# Mutating a nanobody against a response regulator

The starting design is a 118-residue nanobody set against a response regulator from Alphaproteobacteria, mainly on one helix and the loop that follows it. All structures and binding effects described here are predicted by computation, and none has been measured.

Target sequence (possibly a single domain): MGKSVLLIEDEPNIVEAISFILSRDGWSVATHSNGHDANQVIEDKSPDLVILDVMLPGKSGFDILRDLRSVGAKPDLPVLVLTARGQNKDRELAFELGASDFMSKPFSNGEVLATVRRLVAG

Starting nanobody: EVQLVESGGGLVQPGGSLTLSCAASGSDVSLAYMAWYRQAPGKKRELVAGINGNGNTLYADSVKGRFTISRDNAKNSVYLQMNSLRAEDTAVYYCAVLFIASVGKKHWGQGTLVTVSS

Predicted complex (target, then binder):
């Protein structure tokens, strides 16, 4: 099983935190900070997991996910969606569009590790 | 043009079990998001469980561990297994489908009544 993660997130503190947590657990972490060319970056990096914030400059994380799942493009790639606390309709929309799971901000180190391990362990 | 027909509702005692079925016709739903919603008297319709085309599931907190959503693509159908039923589960249960490639509008069935009463 591969150990690469692509993190698509524009908040520097979140990027730093997740990158640190996952790198210490042995993951190769690439980052991208806008939605504009995210689908091309996903193709170029061929990660084992995408962590995707829905609130991105350029193209929304929902549009990125819809494109990723449409027309047979990477239907099996695990996608973990980061959501804002208290936005239950965004959680449902993420699943409607093909998300593998979701994680609410704020999150703990343990939550990040457990979720990432579970999604890729398959 | 998709048609959804729910079945399996009825009267059941607390602690009992019931299986709801939703048969789709007019469109292939194998890659669509399918979900069960419920609406109790005087309350808003709420999500119970959903399953996407990738097989990933989502449950309302109030039903986790008691309800299981599944799909059978050969029968173009989705199911809701309801165990350990409680009075608070009494509602009309609706099946819904959403196609990713369309305008994002959900299509609804007519609903099936589940009554949990001693």

Numbering is sequential along each chain. The target's Glu92 takes hydrogen bonds from the nanobody's Tyr33 and Tyr37 and lies against its Leu47 and Leu58. The nanobody's Tyr33, Asn56 and Leu58 surround target Phe95, while Asn52 and Asn54 in CDR2 hydrogen-bond to the target's backbone. From CDR3, Leu98 and Lys106 meet target Glu96.

## N56H/L58N

N56H/L58N is expected to reduce affinity sharply relative to the start. Both original side chains rest on target Phe95, and the mutant has no reliable pose. Lost nonpolar contact may be responsible, but the mutations cannot be judged separately.

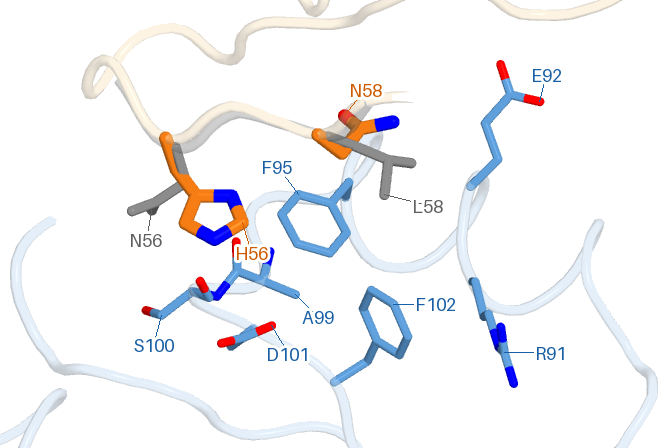
N56H/L58N laid onto the earlier pose, with old side chains gray, new ones orange and target residues, including Glu92 and Phe95, blue. Here and below, any dashes link polar atoms that lie close in one sampled model; the text follows the consensus of the predictions, so the two can differ.

## N52S/T57S

With N52S/T57S, predicted binding is much weaker. The nanobody's Asn52 hydrogen-bonds to the backbone of target Phe95 and Ala99, whereas its Thr57 only grazes that phenylalanine. Serine may be too short for those bonds, though the mutant's placement is uncertain.

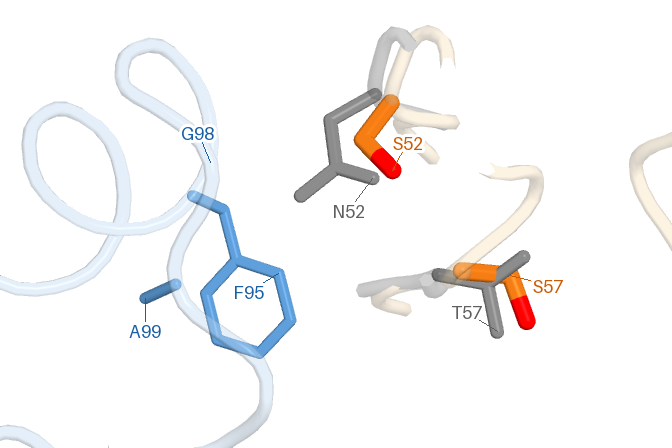
N52S/T57S on the earlier pose, beside target Phe95, Gly98 and Ala99.

## L58Y

L58Y is expected to reduce affinity greatly. The leucine fits against target Glu92 and Phe95, and no convincing complex emerges with tyrosine. Its larger, rigid ring may not fit there.

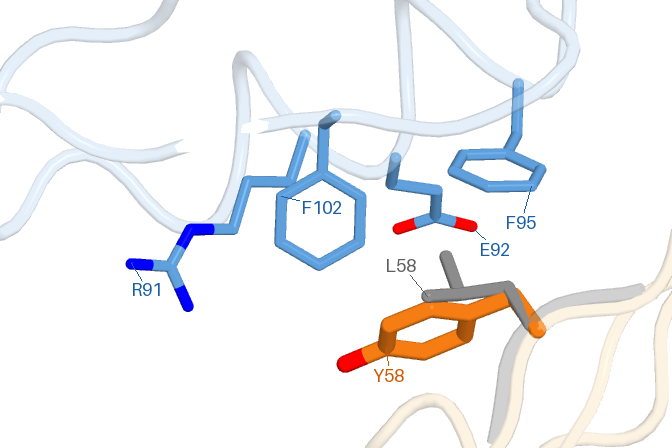
L58Y on the earlier pose, near target Arg91, Glu92, Phe95 and Phe102.

## N52P/N56S

Predicted binding is far weaker for N52P/N56S. Proline cannot donate hydrogen bonds to the target's backbone, and serine offers target Phe95 and Ser100 less surface than asparagine. Either could matter, and there is no dependable pose to consult.

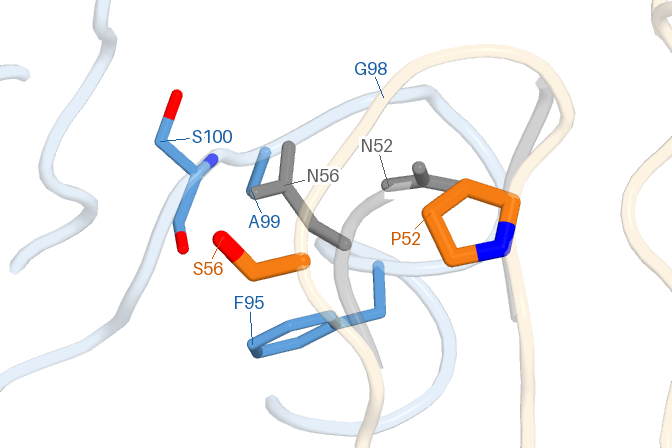
N52P/N56S on the earlier pose, with target Phe95, Ala99 and Ser100.

## N52S/N54K

N52S/N54K makes predicted binding much weaker. It replaces the asparagine bonded to target Phe95 and Ala99 and the one bonded to the backbone of target Pro75. Where the new side chains settle is unresolved, so neither can be singled out.

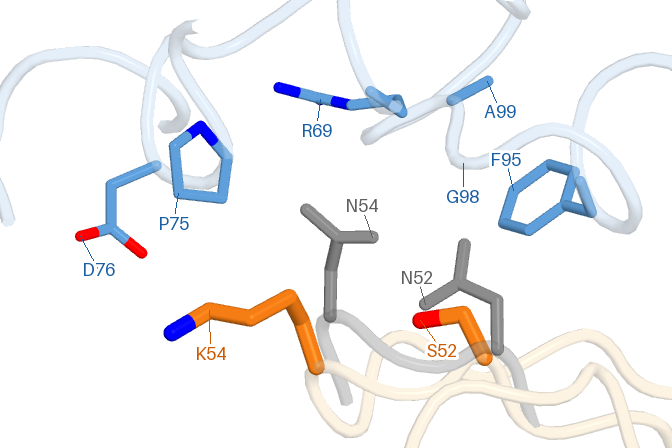
N52S/N54K on the earlier pose, near target Arg69, Pro75, Phe95 and Ala99.

## N56V

N56V is expected to reduce affinity. The asparagine lies against target Phe95 and Ser100, where a branched side chain with no polar group may be a poorer match. Valine's own contacts cannot be assigned reliably.

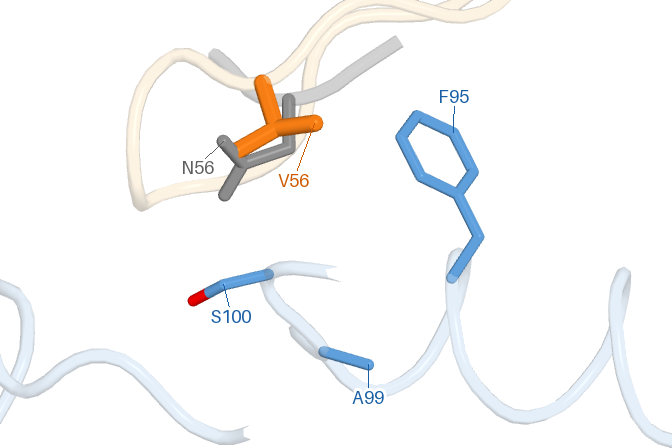
N56V with target Phe95, Ala99 and Ser100.

## L58D/A101G

For L58D/A101G, predicted binding is far weaker. No trustworthy pose results, but aspartate would replace leucine's nonpolar contact with a negative charge near target Glu92. The nanobody's Ala101 has no lasting target contact, although glycine could loosen CDR3.

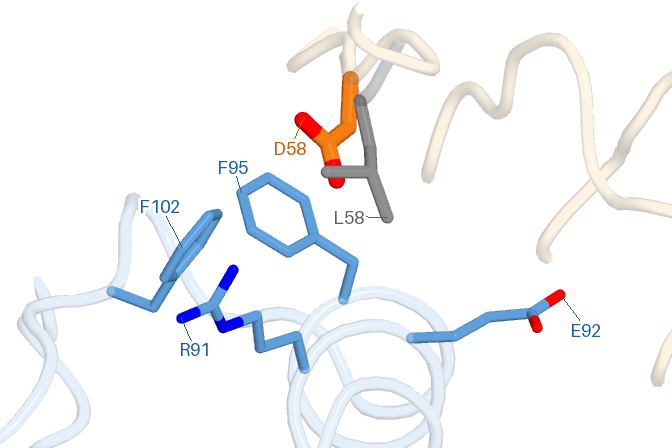
L58D on the earlier pose, beside target Arg91, Glu92 and Phe95.

## I100E/K106R

I100E/K106R is expected to reduce affinity substantially. The nanobody's Ile100 brushes target Arg66, Ser70, Glu96 and Leu97, and its Lys106 forms a salt bridge with that glutamate. The added acid might repel target Glu96, or arginine might distort the bridge; the uncertain pose leaves this open.

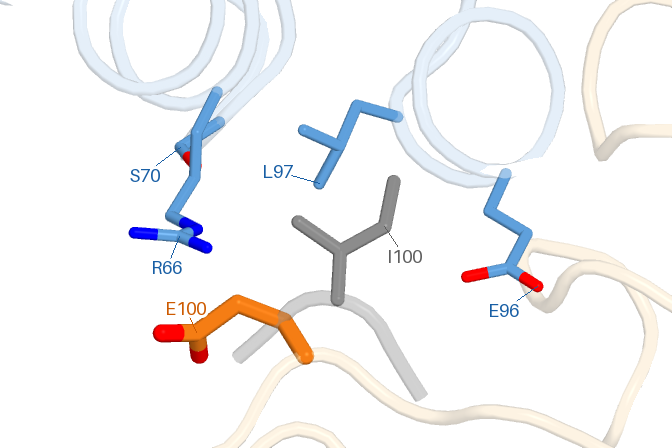
I100E on the earlier pose, near target Arg66, Ser70, Glu96 and Leu97.

## K106Y

Predicted binding is much weaker with K106Y. The mutant cannot be placed with confidence, but neutral tyrosine cannot keep the salt bridge to target Glu96, which suggests that the charge matters.

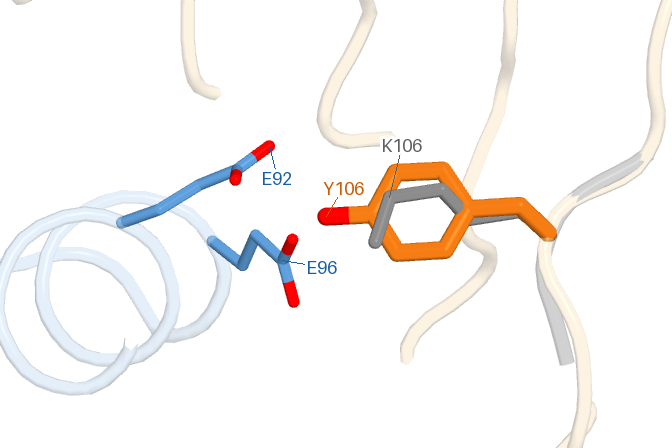
K106Y on the earlier pose, with target Glu92 and Glu96.

## N56F/I100G

N56F/I100G gives weaker predicted binding. It puts a bulky ring where asparagine meets target Phe95 and Ser100, and removes a CDR3 side chain that lightly touches the target. With no clear pose, crowding and lost contact both remain possible.

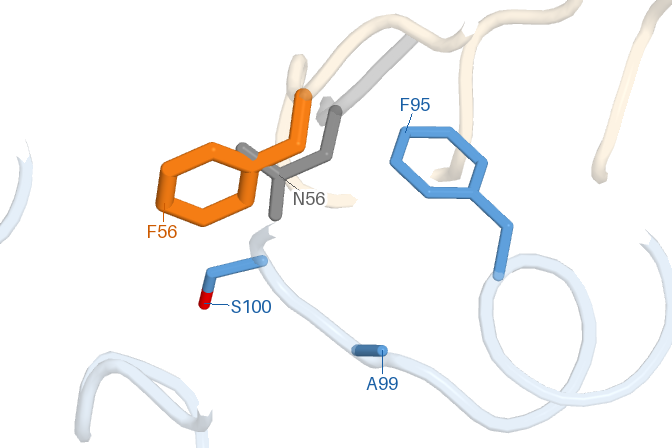
N56F with target Phe95, Ala99 and Ser100.

## N54G/A101E

N54G/A101E is expected to enhance affinity, and it replaces the start as the best design so far. The hydrogen bond to target Pro75 disappears, and neither new residue touches the target consistently, so the contacts do not explain the gain. Glycine might ease the CDR2 turn, but either mutation could be responsible.

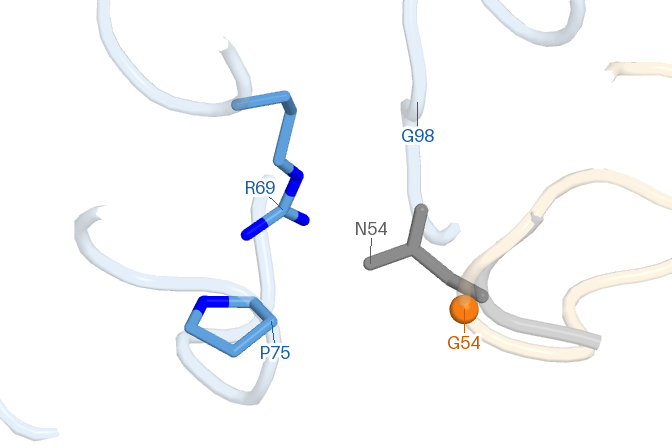
N54G with target Arg69, Pro75 and Gly98.

## T57S/I100L

Adding T57S/I100L makes predicted binding stronger, and both mutations are carried forward. In the preceding design, nanobody Ile100 already rests against target Arg69 and Leu97, and leucine keeps those partners. Serine, like threonine, only skims target Phe95. A subtly better fit is possible, but the contacts reveal no cause.

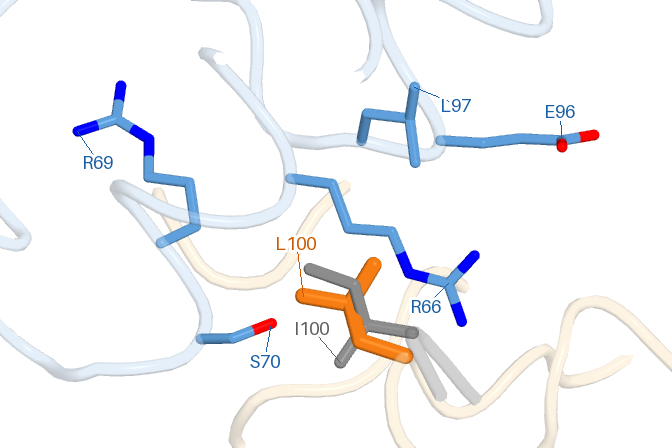
I100L with target residues including Arg69, Glu96 and Leu97.

## L31D

Against the best design so far, L31D is expected to reduce affinity severely. This CDR1 leucine has no persistent target contact and the mutant's pose is unreliable, so contacts offer no explanation. The new charge might disturb the loop itself.

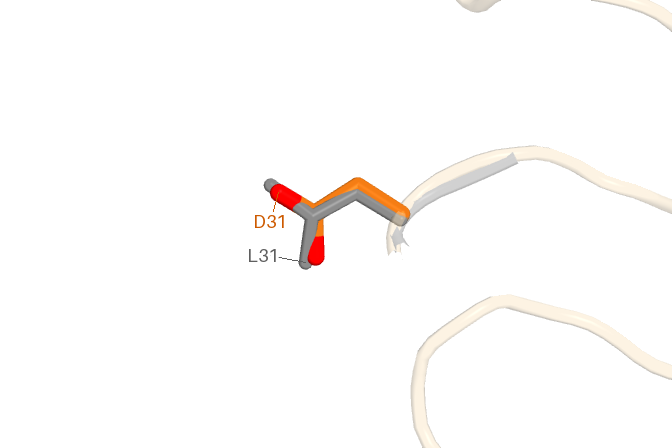
L31D on the earlier pose, with no target residue close enough to draw.

## N52P

With N52P, predicted binding is far weaker. The asparagine bonds to the backbone of target Phe95 and Ala99 and now also touches target Gly98. The mutant lacks a credible pose, but proline probably forfeits those bonds and may bend CDR2.

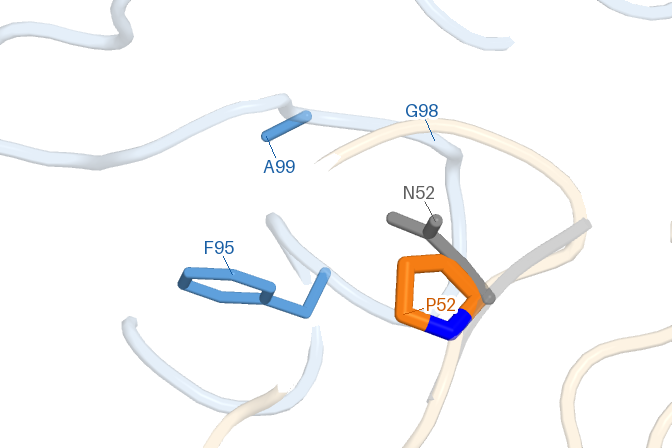
N52P on the earlier pose, beside target Phe95, Gly98 and Ala99.

## L58W

L58W is expected to reduce affinity markedly. Leucine nestles among target Arg91, Glu92 and Phe95, while tryptophan yields no well-defined complex. As with tyrosine, the ring may be too large for the space.

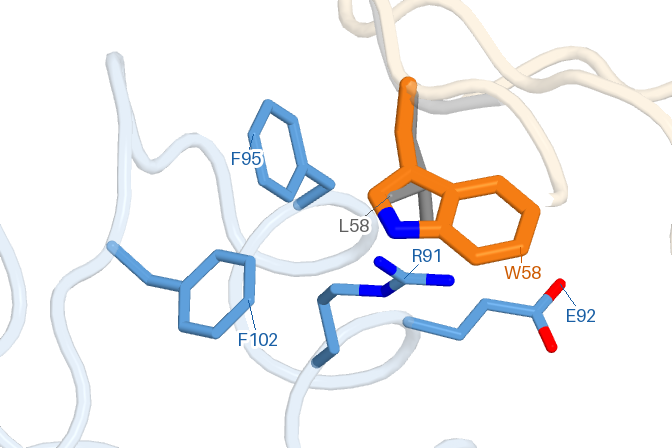
L58W on the earlier pose, near target Arg91, Glu92, Phe95 and Phe102.

## L98T

Predicted binding is stronger with L98T, which joins the best design so far. Threonine keeps leucine's contact with target Glu96 and adds a hydrogen bond, plausibly because a hydroxyl suits this acidic neighbor.

The pose also shifts, which may contribute. The nanobody's Asn52 and Asn56 gain hydrogen bonds to the backbone of target Ser100. Its Asn52 now lies against target Phe95 instead of bonding to that backbone and leaves target Gly98, while its Asn56 loses contact with the phenylalanine.

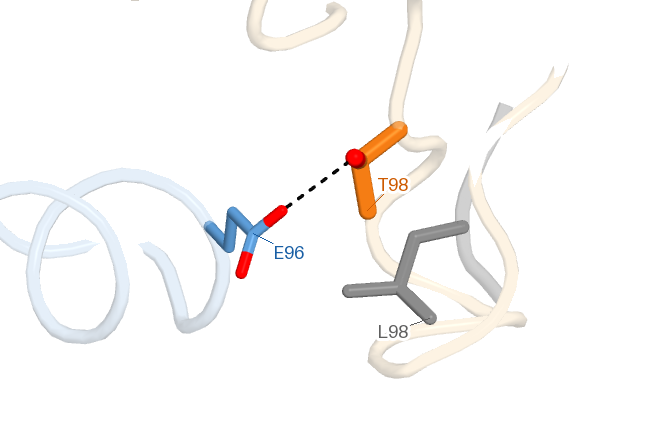
L98T with target Glu96.

## N54G/T57S/L98T/I100L/A101E

The best design overall combines these five mutations. Its predicted binding is far stronger than that of the start, although the interface is modelled with only moderate confidence.

Final nanobody: EVQLVESGGGLVQPGGSLTLSCAASGSDVSLAYMAWYRQAPGKKRELVAGINGGGNSLYADSVKGRFTISRDNAKNSVYLQMNSLRAEDTAVYYCAVTFLESVGKKHWGQGTLVTVSS

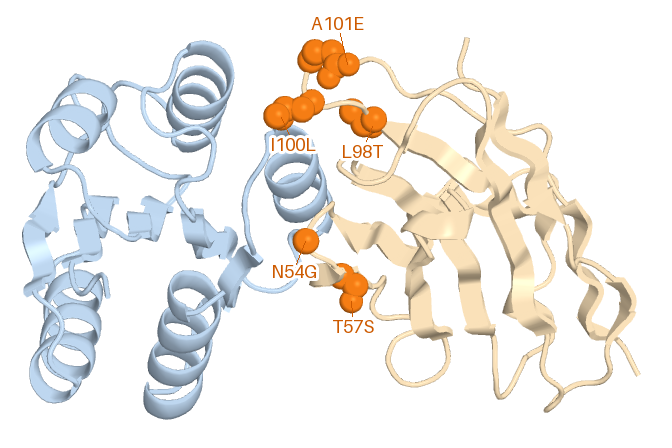
The whole final complex, with the target pale blue, the nanobody pale orange and side chains that differ from the start as orange spheres.

## What this target wants from a binder

The predictions favor an interface centered on target Glu92, Phe95 and Glu96. The acids take polar partners: nanobody Tyr33 and Tyr37 hydrogen-bond to target Glu92, while a small hydroxyl side chain at nanobody position 98 and a lysine at 106 engage target Glu96.

In CDR2, the favored residues are asparagine at 52 and 56, which bond to the target's backbone, and leucine at 58, which fits among target Arg91, Glu92, Phe95 and Phe102. In the final design, nanobody Asn56 also hydrogen-bonds to target Arg118, and the aliphatic Leu100 and Val103 of CDR3 cover target Leu97. The nanobody's Gly54 with Glu101, and Ser57 with Leu100, are supported only as pairs.

On the nanobody, the predictions argue against large aromatic rings at 58, proline at 52, valine at 56, tyrosine at 106 and aspartate at 31. Small polar residues at 58 and serine at 52 also look unfavorable, though they appear only alongside other mutations.